The starting design is a 75-residue minibinder that rests its second and third helices against a histidine triad (Hit) protein from Negativicutes.

Starting design: MDFDREIEELLRIIRRRGSRSDLNRFLDKVYRQLVKKHGGSGNPKLREEFSEVYDEVFRRLESRGLLDVVRQARQ

Target: MCLTCKIISTEINPPGGIIYQDRRVILHHCLDINIPGYLILSPLRHTTQYQDLTGVELAVIHTTLQQAAAILQQLPGVEKIYICSLGEETTHFHFHVFPRYRWMLNEPDEAIRTDGKIDGAKLFSFMRVKHKISPAGMLSSTIFAAAEDLRNQICISDGGAE

The two are predicted to dock like this:
């Protein structure tokens, strides 16, 4: 059973729990990267490629992405939202929803830059490695607060609940 | 500490074969209880109290040598 399927079945509990779930999608905080608001959005159905998503799955996924990005943008210090799908480590299709904080620009390591300018792909990759918790590491308590704030603001289940 | 008994029960679970998932489930439950206590998520006292519980859980895990158990079970 893949990691996403274990989260759906509640065998694995992400920090802050499941933020949103319906028959189509699940949204939760990433498991072990200490960046508050770094979310994973997946279809419930175990499929591996974006082009295999049904029209209904696509509609719910992108409504969820839009709302999550809007809420994350309101977190203190968040300047951009990176959205991507790579799938090299876990084959269950998912989007990364990554809040790029202002403080990340203070990183002196040139690994986040190309020709002296911030390179978003490099920054994303670098921060995931640097802020992955060690086996003994504590996750920020802000992660649990962010997850609950998102849970209270996400409104997707019928597309019209305002 | 308002959650003293609950924290001790969590530590017993972790000692037996707990995991980071058990820790996360506990902390999420505490946060939700504190939201109810403070009438919603907008009260700054909520986050202060949650941070106190969070720090205390890790202090007790460390003092009892249980941090390694939490790490191993994350896999």
């Amino acid at each position: 059973m893949c990691l996403t399927c274990k989260i759906i079945s509640t065998e694995i509990n992400p920090p802050g729990g499941i933020i949103y779930q319906d028959r189509r999608v699940i949204l939760h905080h990433c498991l072990d990267i200490n960046i508050p608001g770094y979310l994973i959005l997946s279809p419930l159905r175990h499929t591996t490629q974006y082009q295999d998503l049904t029209g209904v799955e696509l509609a719910v996924i992108h409504t969820t992405l839009q709302q999550a990005a809007a809420i994350l943008q309101q977190l203190p210090g968040v300047e951009k939202i990176y959205i991507c799908s790579l799938g090299e480590e876990t084959t269950h299709f998912h989007f990364h929803v990554f809040p790029r904080y202002r403080w990340m620009l203070n990183e002196p390591d040139e690994a986040i830059r190309t020709d002296g300018k911030i390179d978003g792909a490099k920054l994303f990759s670098f921060m995931r490695v640097k802020h992955k918790i060690s086996p003994a590491g504590m996750l920020s308590s802000t992660i649990f607060a962010a997850a609950e704030d998102l849970r209270n603001q996400i409104c997707i289940s019928d597309g019209g609940a305002e | 500490m308002d959650f003293d008994r609950e924290i001790e029960e969590l530590l017993r679970i972790i000692r037996r074969r707990g995991s980071r998932s058990d820790l996360n489930r506990f902390l999420d439950k505490v946060y939700r209880q504190l939201v109810k206590k403070h009438g919603g998520s907008g009260n700054p006292k909520l986050r202060e109290e949650f941070s106190e519980v969070y720090d205390e859980v890790f202090r007790r895990l460390e003092s009892r040598g249980l941090l390694d158990v939490v790490r191993q079970a994350r896999q």

On helix 2, binder S21 and N24 hydrogen-bond to the backbone of target N13, while binder R20 bonds to the backbone of target G137 in another loop. Binder L27, F50 and Y54 gather around F144 on a target helix. Further along it, binder Y31 lies against target A145 and E148, and binder R32 and R47 form salt bridges with target E148 and D149, respectively. The structures here are modeled, so every effect on binding is a prediction rather than a measurement. All mutations are in the binder, each made on and compared with the best design so far.

Q: What happens when Y31F removes a hydroxyl from helix 2?

A: Predicted affinity increases. The ring keeps its contacts with target A145 and E148 and now also meets target F144, while binder S41 gains a hydrogen bond to target D149. A fully nonpolar ring probably suits this largely hydrophobic patch better. Y31F is carried forward.

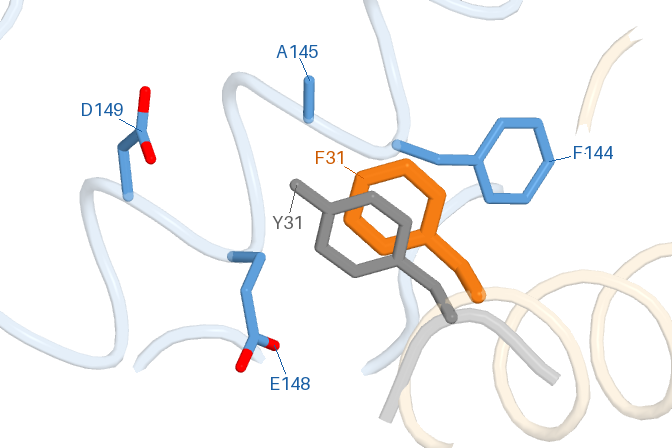
Y31F beside target F144, A145, E148 and D149, with the old side chain gray, the new one orange and target residues blue. Here and below, any dashes link polar atoms that lie close in one sampled model; a bond that most other predictions lack is treated as absent in the text.

Q: Suppose D28M and F31L are made together on helix 2?

A: Computed binding goes down sharply, and both are dropped. Binder D28 had rested on target G16, and binder F31 on target F144, A145 and E148. The mutant cannot be placed reliably, so there are no new contacts to read. Losing the carboxylate, the ring or both could be responsible.

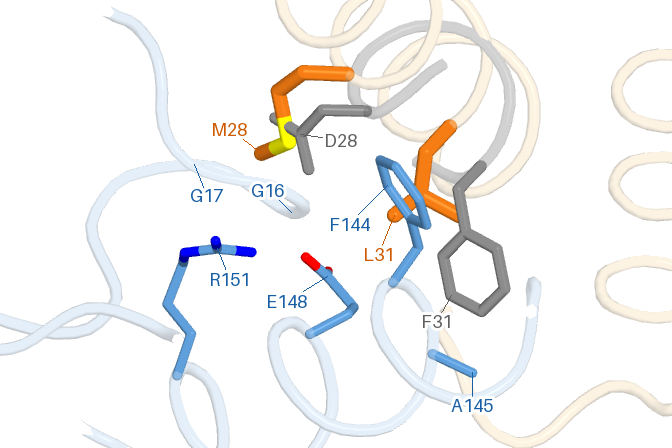
D28M and F31L near target G16, F144, A145 and E148.

Q: How does F50L, on helix 3, fare?

A: It underperforms badly in silico, with no dependable bound arrangement. Binder F50 lies against target S141 and F144. Leucine is also hydrophobic, but it presumably cannot replace the broad, flat surface that the ring offers them. F50 stays.

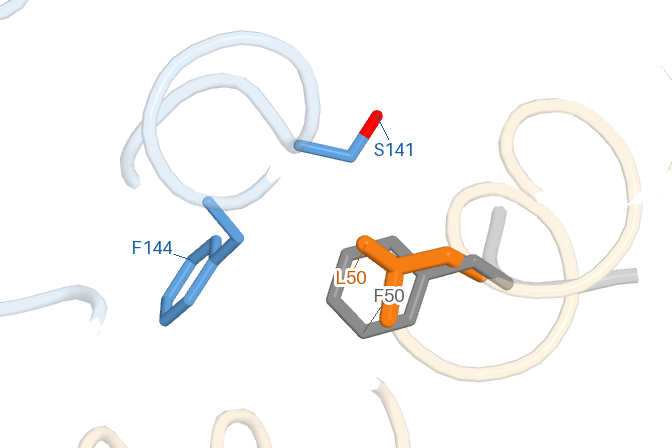
F50L with target S141 and F144.

Q: What does L27R do, putting a long, charged side chain on helix 2?

A: Computed binding is essentially unchanged. Like leucine, arginine contacts target F144, and it adds a hydrogen bond to the backbone of target L139. Binder R20 and R71 also gain contacts along that loop, but binder Y54 loses its hold on target L139, and binder R47 leaves target A145. The gains and losses may cancel, and the mutation is not kept.

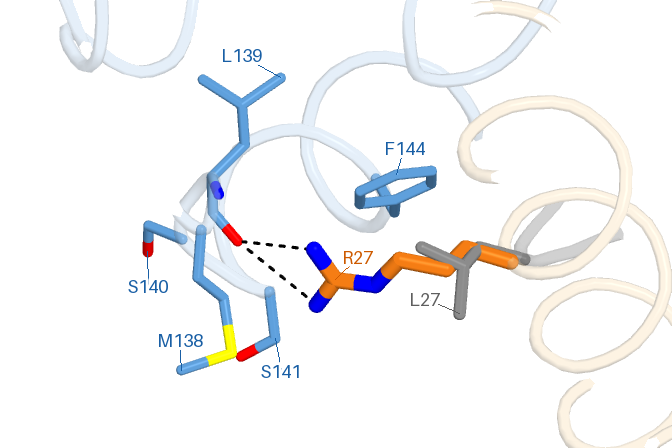
L27R among target M138, L139, S141 and F144.

Q: And S51P, within helix 3?

A: This is predicted to diminish binding, so serine stays. Either residue only grazes target S141. Binder Y54 gains contact with that serine, while binder R47 and F58 lose target A145 and G137, respectively. Proline lacks the backbone NH that a helix uses for hydrogen bonding, so it may distort the helix carrying these side chains.

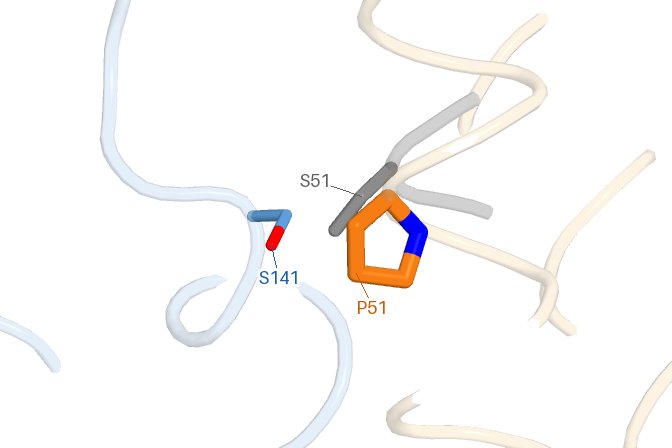
S51P next to target S141.

Q: Back on helix 2, what comes of S21K?

A: Predicted affinity decreases steeply, and the mutant is set aside. Binder S21 nestles against target I12 and hydrogen-bonds to the backbone of target N13, whereas the lysine version finds no convincing position on the target. A long, charged chain probably cannot reproduce that close approach.

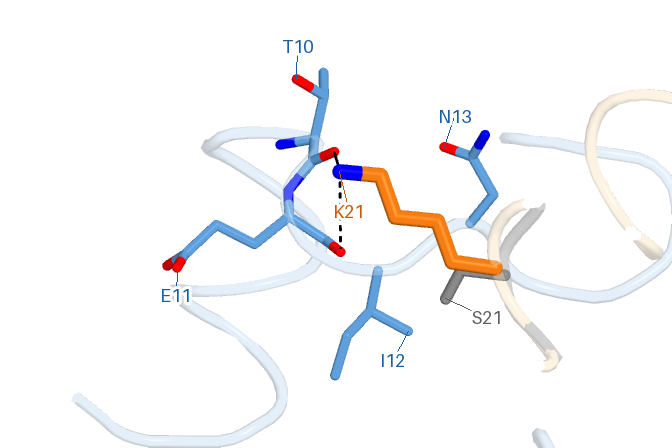
S21K alongside target T10, E11, I12 and N13.

Q: What about S21Q, with an uncharged polar side chain at the same spot?

A: It too is computed to be strongly unfavorable, and no trustworthy complex emerges. Glutamine can hydrogen-bond and carries no charge, so the two results together suggest that size is the difficulty beside target I12 and N13. Binder S21 is retained.

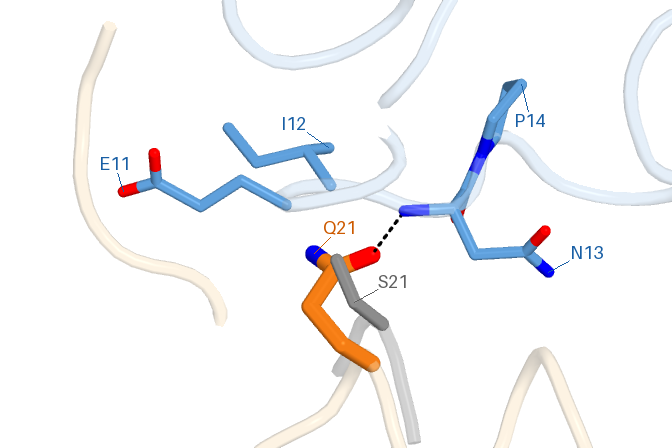
S21Q alongside target E11, I12, N13 and P14.

Q: D28E lengthens an acidic side chain on helix 2 by one carbon. What follows?

A: Computed binding goes down. Glutamate keeps the contact with target G16 and extends to target G17, while binder R71 loses target P135. These contacts do not clearly explain the decline, but they show that touching more residues locally is no guarantee of improvement. Aspartate stays.

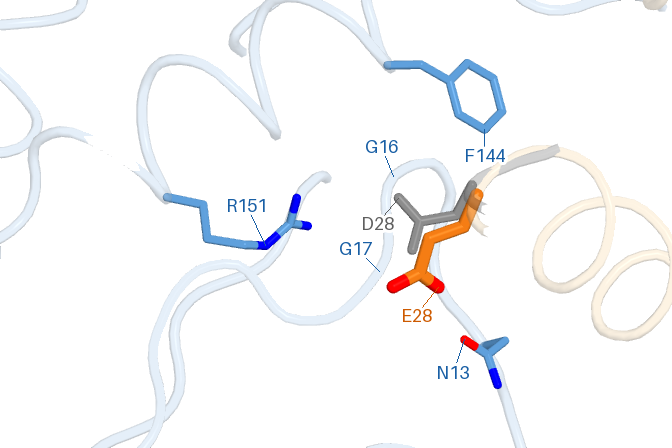
D28E near target G16, G17, F144 and R151.

Q: What if R32E reverses a charge on helix 2?

A: The reversal is predicted to diminish binding greatly and is discarded. Binder R32 lies against target R151, a like charge, so an acid might look attractive, yet the mutant has no reliable placement. Target E148, the arginine's salt-bridge partner in the starting design, is also nearby and could repel a glutamate.

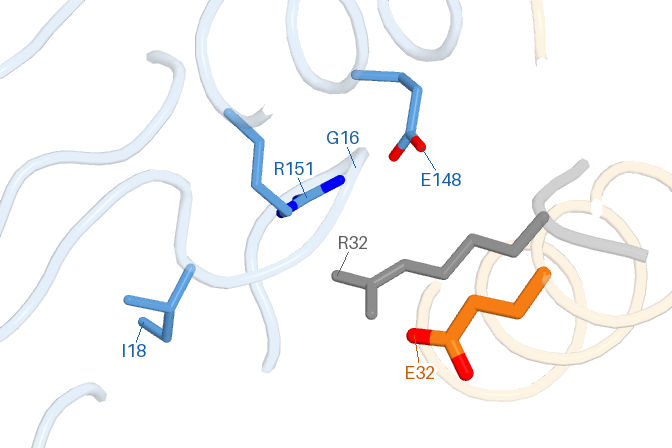
R32E with target G16, I18, E148 and R151.

Q: How do L27Q on helix 2 and A73Y in the C-terminal tail perform together?

A: The pair outperforms the best design so far in silico, and the binder shifts on the target. Binder Q27 keeps leucine's contact with target F144, adds target M138 and hydrogen-bonds to the backbone of target L139. Binder Y73 brushes target P135, where alanine had no lasting contact.

Elsewhere, binder D28 gains a bond to the backbone of target G16 and contact with target F144, and binder V70 meets target A136. Binder R25, S41 and R47 give up contacts with target T10, D149 and A145, respectively. Glutamine plausibly suits a spot where exposed backbone borders a hydrophobic ring, but neither mutation is tested alone, so neither can claim the credit. Both are carried forward.

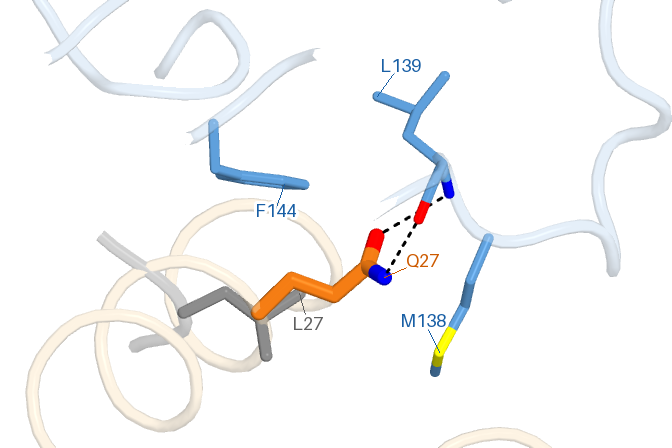
L27Q with target M138, L139 and F144.

Q: What is the effect of an aromatic ring early in helix 2, through R20Y?

A: Predicted affinity decreases by a wide margin. Binder R20 hydrogen-bonds to the backbone of both target P135 and G137, and with tyrosine the complex cannot be modeled with confidence. Arginine offers several hydrogen-bond donors on a flexible arm, which a stiff ring with one hydroxyl probably cannot imitate. R20 stays.

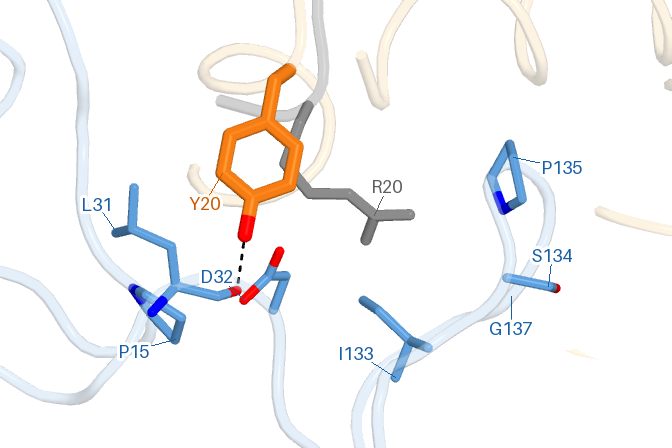
R20Y near target I133, S134, P135 and G137.

Q: Q75N shortens the binder's C-terminal side chain. How does that play out?

A: Predicted affinity holds about level. Glutamine rests on target L31, whereas asparagine only skims target I12 and L31. That particular packing seems to contribute little, and the mutation is not adopted.

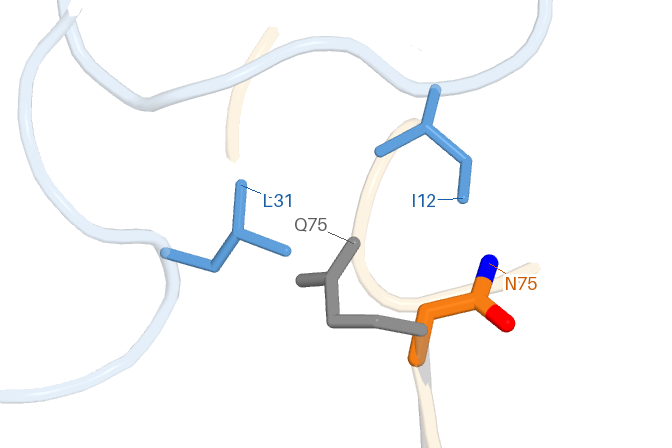
Q75N beside target I12 and L31.

Q: What about V57I on helix 3, combined with Q75E in the tail?

A: The combination is computed to be unfavorable, and neither is kept. Binder V57 touches target M138, but the larger isoleucine makes no consistent target contact. Binder E75 still rests on target L31. Meanwhile binder Q27 loses target M138, and binder D28 loses its bond to the backbone of target G16. The added bulk or the new charge could be at fault; this mutant cannot separate them.

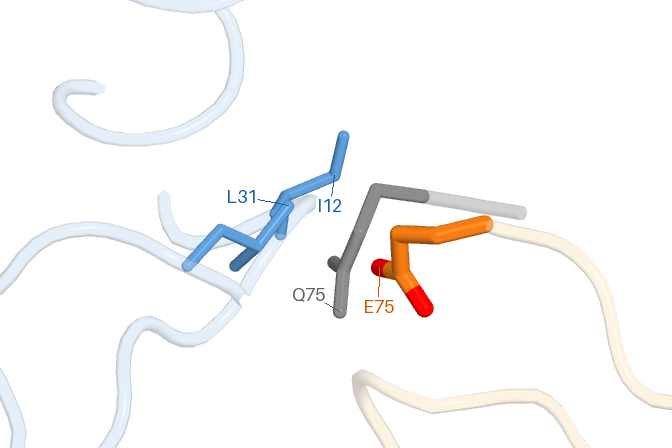
Q75E beside target I12 and L31.

Q: Suppose Q72I makes a polar tail position hydrophobic?

A: That is predicted to boost binding. Glutamine hardly reaches target P135, while isoleucine settles against it, probably a better match for proline's nonpolar ring. Binder S51 gains target M138, and binder Y54 gains contact with target A136 and a hydrogen bond to the backbone of target G137. Binder Q27 and D28 lose the same contacts as in the previous mutant, so those losses alone do not seem to decide the outcome. Q72I is carried forward.

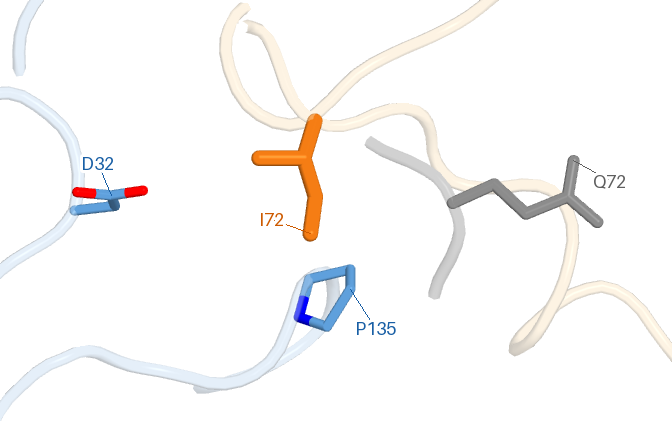
Q72I near target D32 and P135, with the old binder laid onto the new pose.

Q: What does G42R do in the loop between helices 2 and 3?

A: Computed binding goes up. Glycine has no stable contact with the target, but arginine lies along target A145 and forms a salt bridge with target D149. Neighboring binder S41 also gains contact with target A145. The likely advantage is that arginine suits both residues, offering a hydrocarbon stem to the alanine and a positive tip to the aspartate. G42R joins the design.

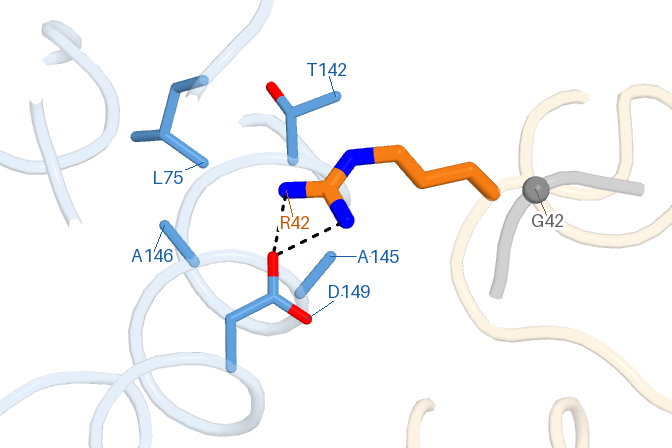
G42R with target T142, A145, A146 and D149.

Q: How does the design respond when R71Q removes a charge from the tail?

A: It performs about the same in silico. Arginine and glutamine each make only glancing contact with target P135, so there appears to be little to lose or gain. R71 is left in place.

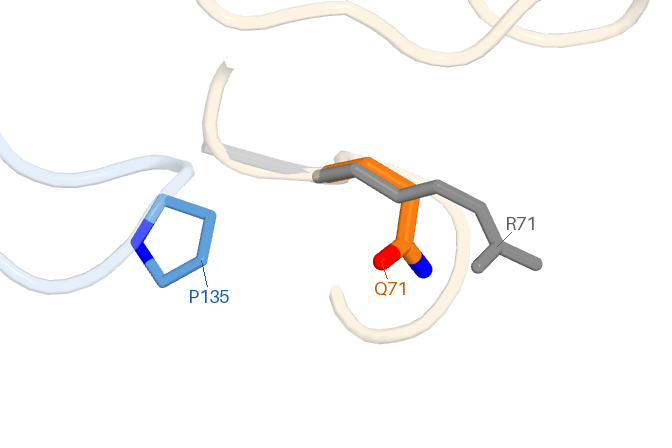
R71Q next to target P135.

Q: And R74S, which puts a small polar side chain in the tail?

A: The mutation is computed to be roughly neutral and is not kept. Binder R74 hydrogen-bonds to target K6 through its own backbone, while serine has no persistent target contact. That bond, on a probably mobile tail, seems to matter little.

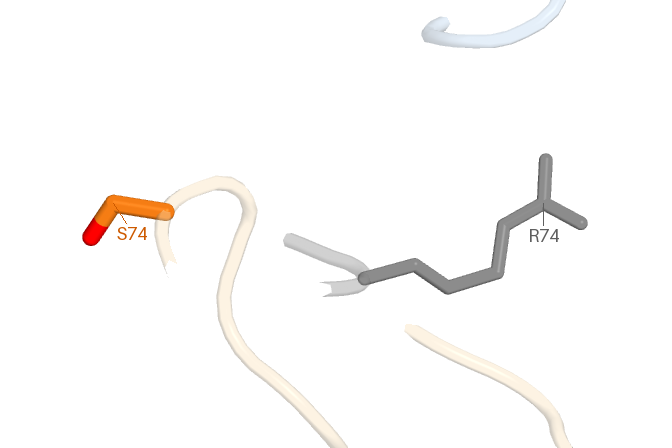
R74S, with the old binder laid onto the new pose and no target residue close enough to be drawn.

The best design overall carries L27Q, Y31F, G42R, Q72I and A73Y. It far outperforms the starting design in silico, and its interface is predicted with confidence.

Final design: MDFDREIEELLRIIRRRGSRSDLNRFQDKVFRQLVKKHGGSRNPKLREEFSEVYDEVFRRLESRGLLDVVRIYRQ

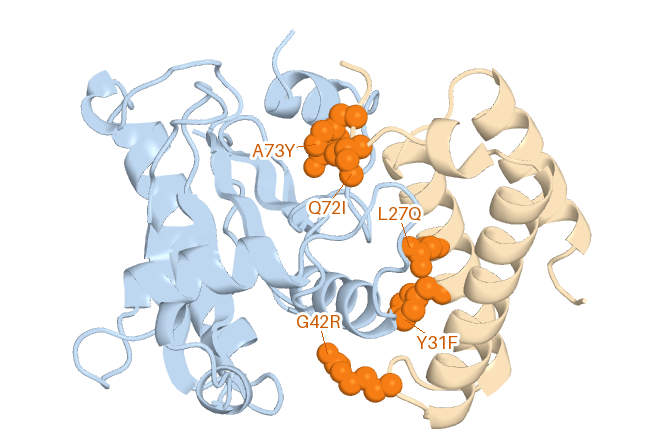
The whole final complex, with the target pale blue, the binder pale orange and the side chains that differ from the start as orange spheres.

Against this target, the predictions favor a binder that covers target F144 with aromatic rings and hydrogen-bonds to the nearby loop backbones. Phenylalanines at binder positions 31 and 50 supply the rings. The hydrogen bonds come from a small serine at binder position 21 and from binder N24, both facing target N13, and from binder R20, Q27 and Y54 along the target loop from P135 to L139. The support for glutamine at 27 comes only in company with binder Y73, which in the final design lies against target L3, I12 and L31.

Around that center, the predictions favor a hydrophobic side chain at binder position 72 for target P135, a short acid at 28 beside target G16, and arginines at 32 and 42 for target E148 and D149. They argue against long side chains at binder position 21, tyrosine at 20, leucine at 50, glutamate at 28 or 32, and proline at 51, as well as the pairs D28M with F31L and V57I with Q75E. The single mutations tried at binder positions 71, 74 and 75 leave predicted binding about where it is.